**Scientist:** What surface does this minibinder cover? The target is a DUF1311 domain-containing protein from Cyanobacteriota.

Target: MQWDQSILGITALLIGSAMYLNVPTQAQSNRPPIDNQPSNIKIDCQNPRSQFDLNFCAAERVKTAEQQLNQAYQRAIAKFKGTPQEAQLIAAQSAWTKFRDADCAFVRDRFKGGSMAPMVYSSCIARLSQQRRQELLSYLTETGL

Starting binder: DDLEDELDQLYEDYLEFLEFIEENPDFFGDDSDDDDDNDAIIEAMKQFFLQEFQELIEQLESQ

Predicted structure:
Amino acid sequence: MQWDQSILGITALLIGSAMYLNVPTQAQSNRPPIDNQPSNIKIDCQNPRSQFDLNFCAAERVKTAEQQLNQAYQRAIAKFKGTPQEAQLIAAQSAWTKFRDADCAFVRDRFKGGSMAPMVYSSCIARLSQQRRQELLSYLTETGL
Amino acid sequence: DDLEDELDQLYEDYLEFLEFIEENPDFFGDDSDDDDDNDAIIEAMKQFFLQEFQELIEQLESQ
């Protein structure tokens, strides 16, 4: 790409977008904040400061979505325990998990080499896990999920 | 030139992001009826792209 000609176009994009955003006046790299030992979380997901923060927060949403999915799955397994449907549900969940991971890798790879690819992957995982949770809950005749 | 390659990649990533959002306008939202979090995430990503553009362009212009 010839950047001499494109610099004028990119400069116009930067000026137009900067007027709509609440960004510090000093230019800062989109580097992650300095984190100490893993026992301390310094990222505020209500006020992310970088793409790294957004990636981290999406990963935290995955943990929640997977915990909720596992809870729904354990309830469904318990309902069908001792029936032929128990083994079928175990196999279905295993196949679904492989599908989820592969499908989200396909979606993520549209952004390969970019700093947002982890967020795309994590957001995809969370969305599909939330959808699967609802499907598993629909197999139950009792309320309480 | 390494900086020009980085600018090319960042520009392509930005265009792919914009196209992806057009195709998937609620991709980053949860199950909430209020889509404000999704829009805020998209705007934050746009701002972070633009900040990175500005830094690379300034480095390229300083060569």

**Colleague:** A mostly helical surface. The binder's two helices and connecting loop cover the target's greasy N-terminal stretch, a patch around Q51 and L54, and a hydrophobic face from V107 to C124, bordered by arginines. All structures and binding effects here are computed, not measured.

**Scientist:** Take the mutant E16A, M45R and F48Y. Binder E16 rests on target F111, M45 on target M116 and M119, and F48 on target R49, S50, Q51 and L54.

**Colleague:** Computed binding goes down, and no reliable pose emerges. Putting arginine against the methionines may be costly, but the changes cannot be separated.

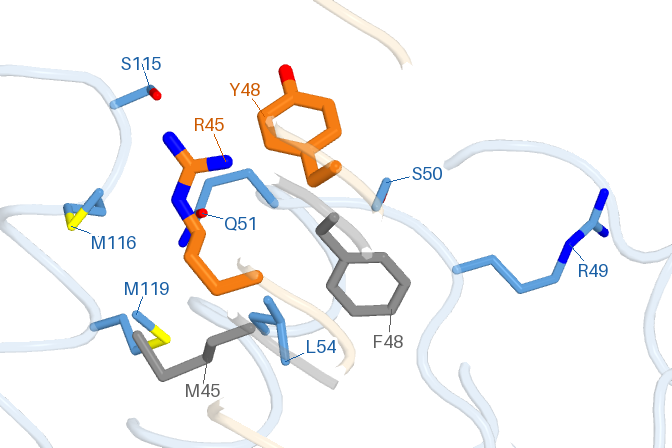
Binder F48Y and M45R near target L54, M116 and M119, with old side chains gray, new ones orange and target residues blue. The close-ups each come from a single predicted structure, whose polar contacts are dashed; only those that persist from model to model count as bonds in the text.

**Scientist:** What about L7W, E23F and F53H? L7 touches target W3, E23 forms a salt bridge with target R110, and F53 meets target I10 and L14.

**Colleague:** A large predicted loss, with the binder's placement uncertain. Removing the charge pair and disturbing hydrophobic packing could both contribute.

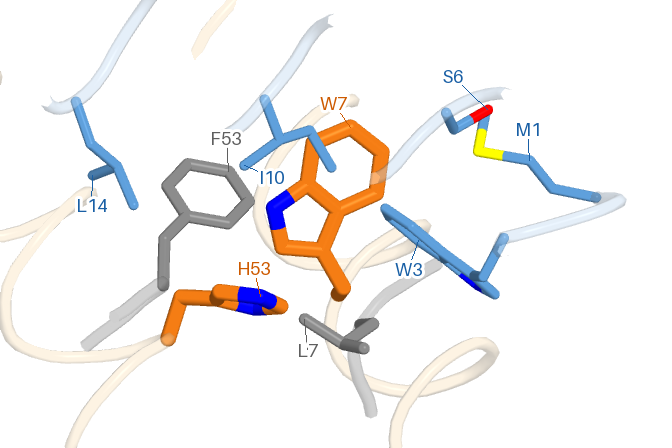
F53H and L7W near target W3, I10 and L14.

**Scientist:** And D26L, I41E and A44V? D26 grazes target R127, I41 lies against target L54 and M119, and A44 brushes that same leucine.

**Colleague:** This mutant is far inferior by the score and has no dependable pose. Glutamate in a greasy spot is one plausible cause.

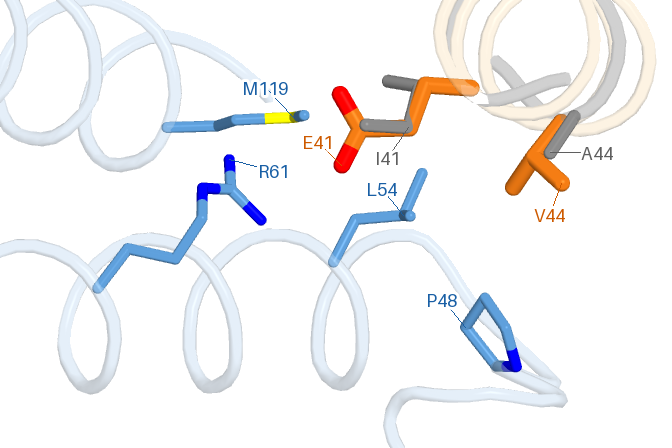
I41E and A44V near target L54 and M119.

**Scientist:** What does D13E do? The aspartate only skims target M116.

**Colleague:** Computed binding goes up sharply, making this the running best. E13 sits against target G114 and M116 and hydrogen-bonds to the backbone of S115 and M116. The extra methylene probably brings the carboxylate within reach of those amides. Binder F17 also picks up target F111, though a few contacts fade elsewhere.

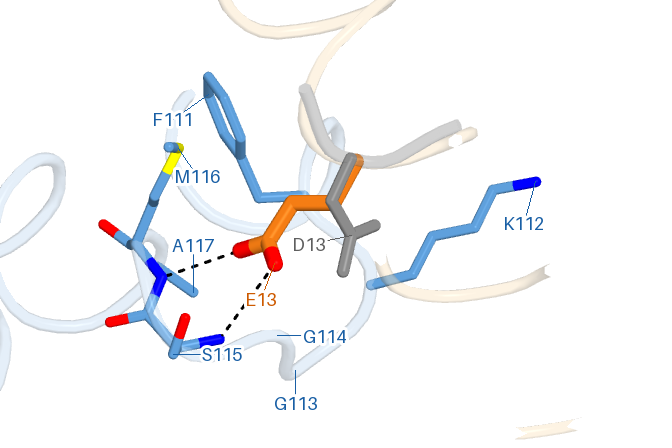
D13E beside target G114, S115 and M116.

**Scientist:** With E13 carried forward, how does L10P fare? Binder L10 has no lasting target contact.

**Colleague:** It is predicted to be very damaging, and the pose becomes unreliable. Proline lacks the amide hydrogen a helix needs, so it probably distorts the helix carrying E13.

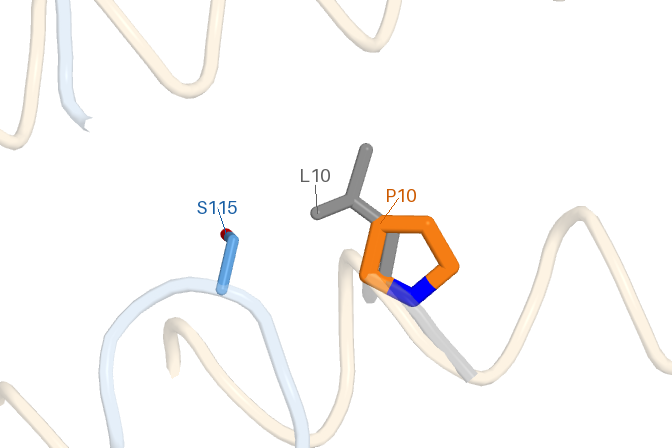
L10P near target S115.

**Scientist:** Consider F28Y, M45Y and E52N. F28 touches target M119 and S123, M45 meets target Q51, M116 and M119, and E52 grazes target S115.

**Colleague:** The predicted loss is large, with no trustworthy pose. The tyrosines may crowd the methionine patch or bury their hydroxyls, though no change is isolated.

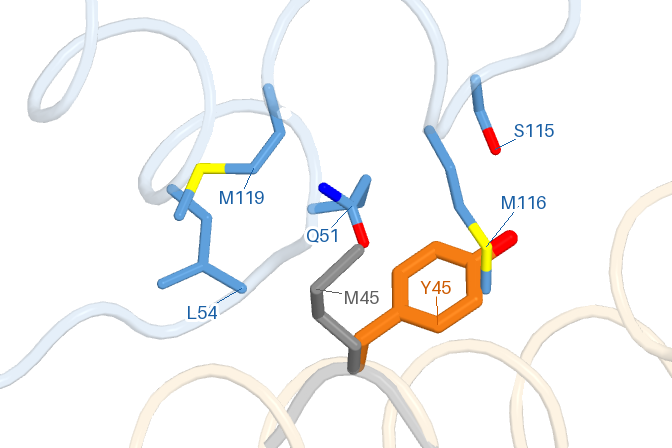
M45Y near target Q51, M116 and M119.

**Scientist:** And F28A alone, at that same contact with target M119 and S123?

**Colleague:** Computed binding drops steeply, and the binder finds no convincing placement. A methyl group presumably cannot fill the space the ring occupies.

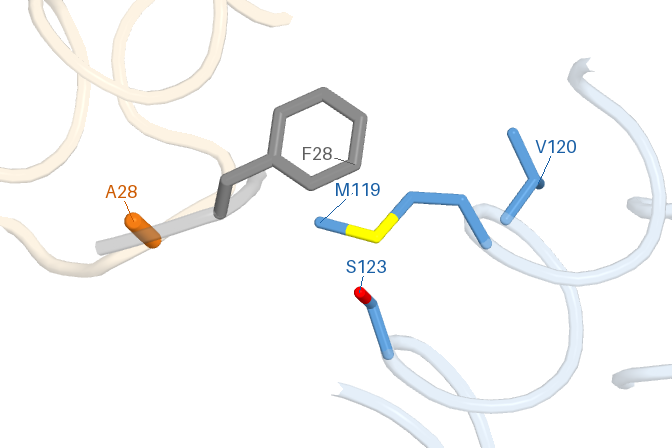
F28A near target M119, V120 and S123.

**Scientist:** How about E16M, F17I and D30E? E16 now pairs with target R110 and touches F111, F17 covers target F111 and M116, and D30 skims target R127 and Q130.

**Colleague:** Far inferior to the running best by the score. M16 keeps F111 but loses the salt bridge, I17 keeps its partners, and E30 just reaches target R61 and Q130. The pose shifts, and binder F48 leaves target R49, S50 and L54. Those losses may outweigh the contacts gained elsewhere.

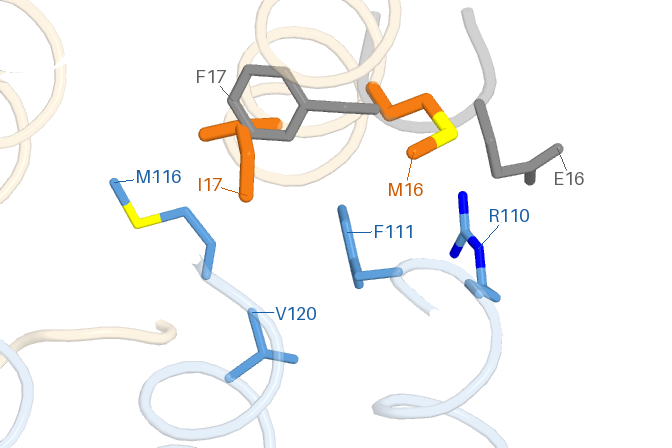
F17I and E16M near target R110, F111 and M116.

**Scientist:** What happens with F27R? This loop residue lies on target V120, S123, C124 and R127.

**Colleague:** It is predicted to be severely damaging, leaving no credible pose. Arginine likely suits the nonpolar surface poorly and brings positive charge near target R127.

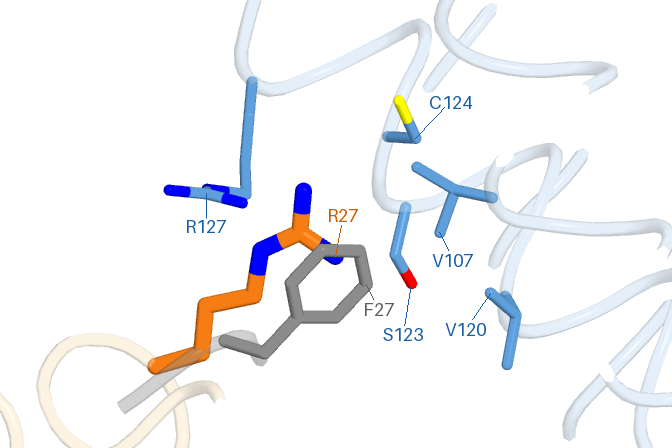
F27R near target V120, S123, C124 and R127.

**Scientist:** And F48L, where the ring spans target R49, S50, Q51 and L54?

**Colleague:** A large predicted loss. Leucine retains all but R49, yet the binder shifts: E13 loses its hydrogen bonds to the target backbone and Y11 leaves target W3. The full ring may help hold the whole binder in register.

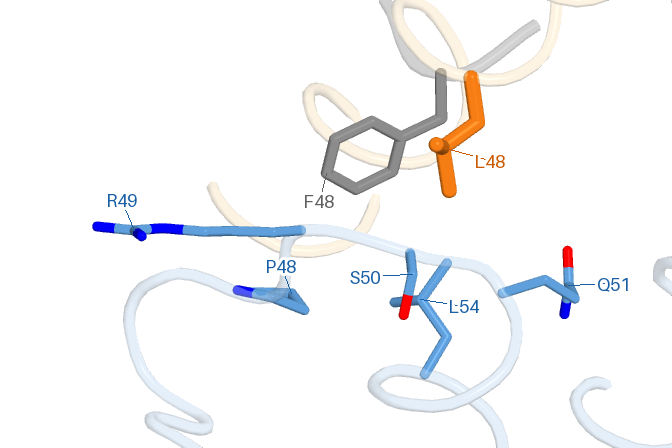
F48L near target R49, S50, Q51 and L54.

**Scientist:** Suppose E13A, E16K and F48Y come together. E13 holds the backbone of target S115 and M116, E16 pairs with target R110, and F48 covers the patch by target L54.

**Colleague:** Computed binding falls a long way, with no settled pose. Alanine cannot make those side-chain hydrogen bonds, and lysine may repel R110. The tyrosine's own effect stays unknown.

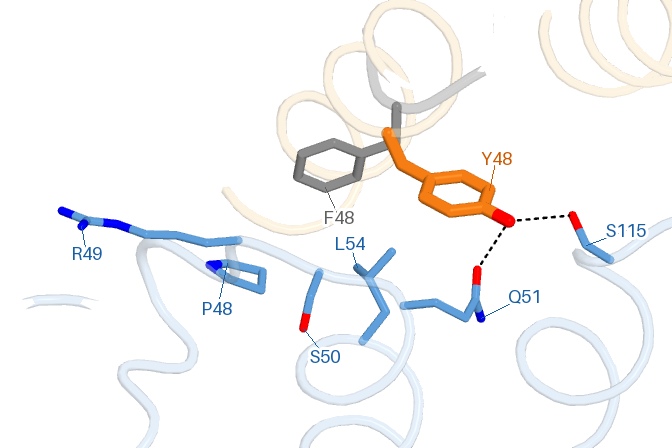
F48Y near target R49, S50, Q51 and L54.

**Scientist:** What of Q9K, D26G and G29A? None of these binder residues touches the target consistently.

**Colleague:** The mutant is superior by the score and becomes the running best. The new residues make no steady contacts either, but binder D31 now reaches target Q130. Altered loop flexibility or reduced negative charge might help; the contacts explain little.

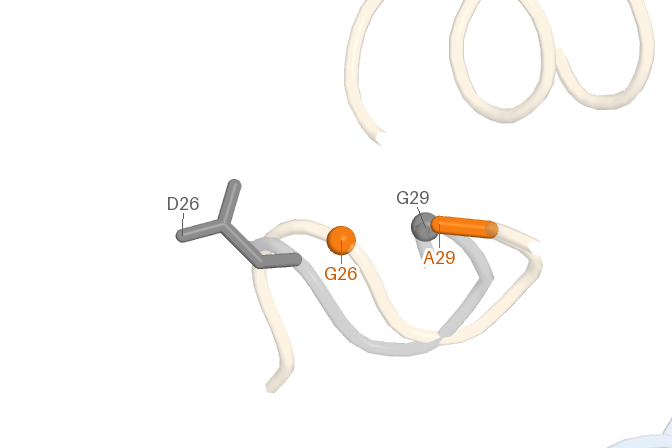
D26G and G29A, with no target residue close enough to draw.

**Scientist:** Keeping those changes, what does F53M do? The ring now rests on target W3 and I10.

**Colleague:** Computed binding goes down. M53 makes no lasting contact, and the pose moves, with binder D30 forming a salt bridge to target R61. A flexible chain probably fits this surface less well than a flat ring.

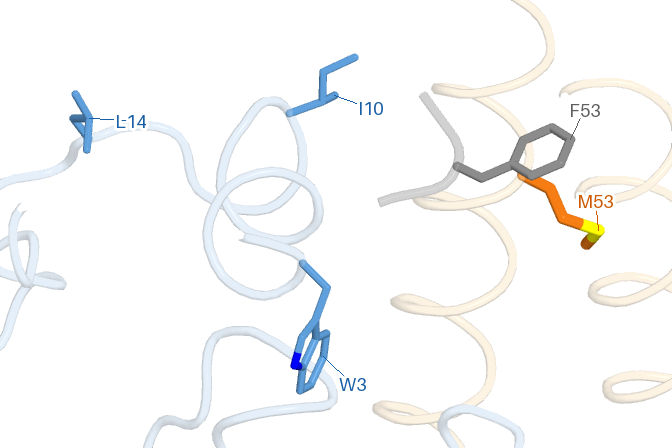
F53M near target W3, I10 and L14.

**Scientist:** And E16K, F17M and D30F? E16 meets target R110 and F111, F17 touches target F111 and M116, and D30 grazes target R61.

**Colleague:** A predicted loss. In a shifted pose, F30 spreads over target R61, A65, A126, R127 and Q130. However, K16 loses R110, M17 loses F111, and binder D31 leaves Q130. The new packing apparently does not compensate.

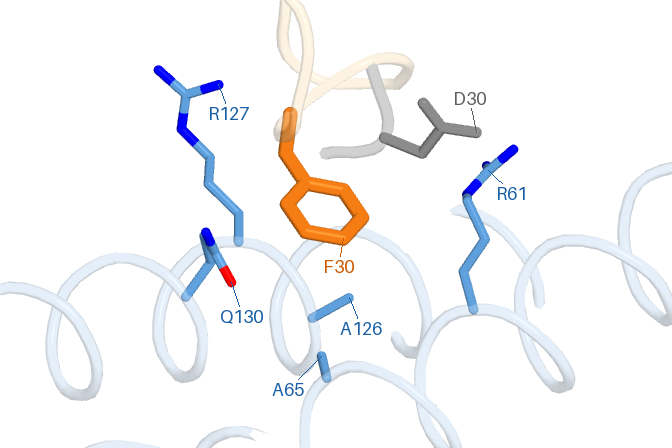
D30F near target R61, A65, A126, R127 and Q130.

**Scientist:** How do E23D, I41A and L50F fare? E23 pairs with target R110, I41 touches target M119, and L50 touches target L14.

**Colleague:** Together they are predicted to be very damaging. D23 hardly reaches R110, while A41 and F50 have no steady partners. The binder moves, and its F17, F27 and F28 each lose hydrophobic contact. Shorter reach at 23 and 41 may contribute.

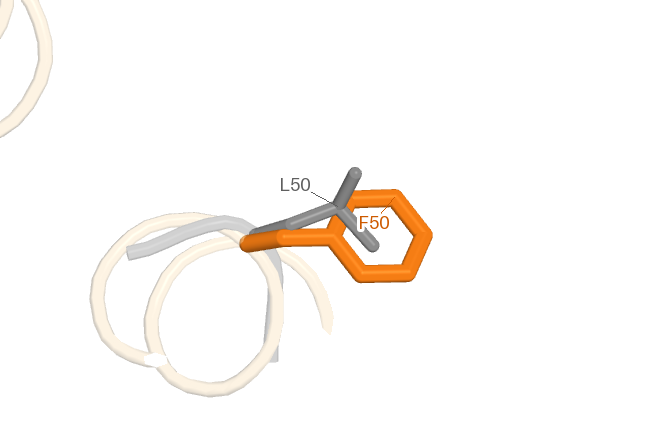
L50F, with no target residue close enough to draw.

**Scientist:** What about L7V, E19D and E55L? L7 rests on target W3, E19 brushes target R110, and E55 has no regular partner.

**Colleague:** They are predicted to be tolerated, with essentially no difference, so the running best stays. V7 loses W3, D19 still brushes R110, and L55 stays clear. The pose shifts, and binder E13 gains a hydrogen bond to target S115. These positions seem peripheral, though effects could cancel.

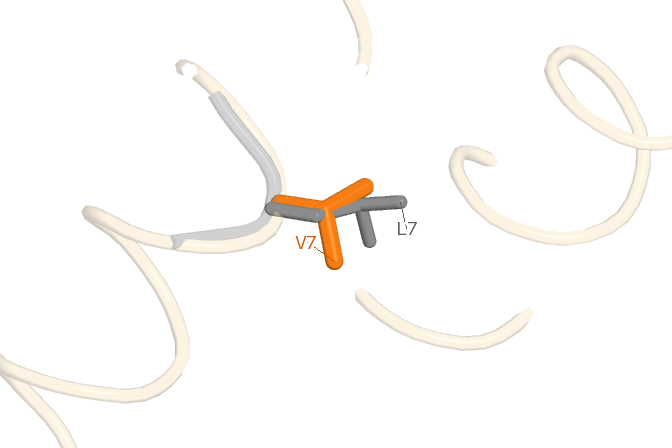
L7V, with no target residue close enough to draw.

**Scientist:** Which design is best overall?

**Colleague:** The one carrying Q9K, D13E, D26G and G29A. It is far superior to the start by the score, and its interface is confidently predicted.

Final binder: DDLEDELDKLYEEYLEFLEFIEENPGFFADDSDDDDDNDAIIEAMKQFFLQEFQELIEQLESQ

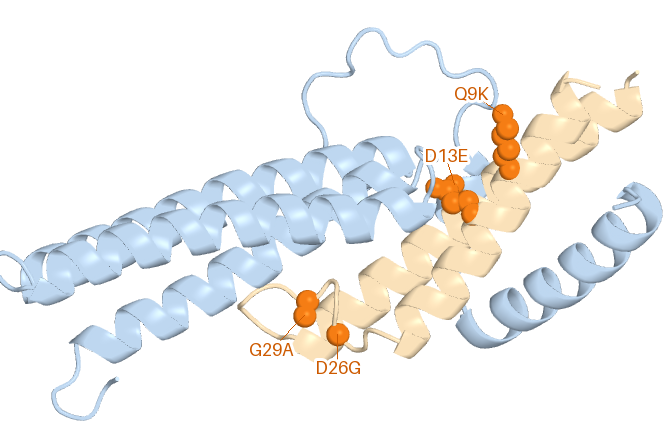
The whole final complex, target pale blue and binder pale orange, with side chains that differ from the start as orange spheres.

**Scientist:** So what does this target want from a binder?

**Colleague:** The predictions favor glutamate at binder position 13, long enough to reach the backbone of target S115 and M116. They favor phenylalanine at 27 and 28 over the target's M119 to R127 stretch, at 48 by target L54, and at 53 by target W3 and I10.

With less certainty, since these change only in combination, they favor keeping binder E16 and E23 beside target R110, and hydrophobic F17, I41 and M45 around the target's methionines. They argue against proline within the first helix, charge on greasy patches, and shrinking the anchoring rings.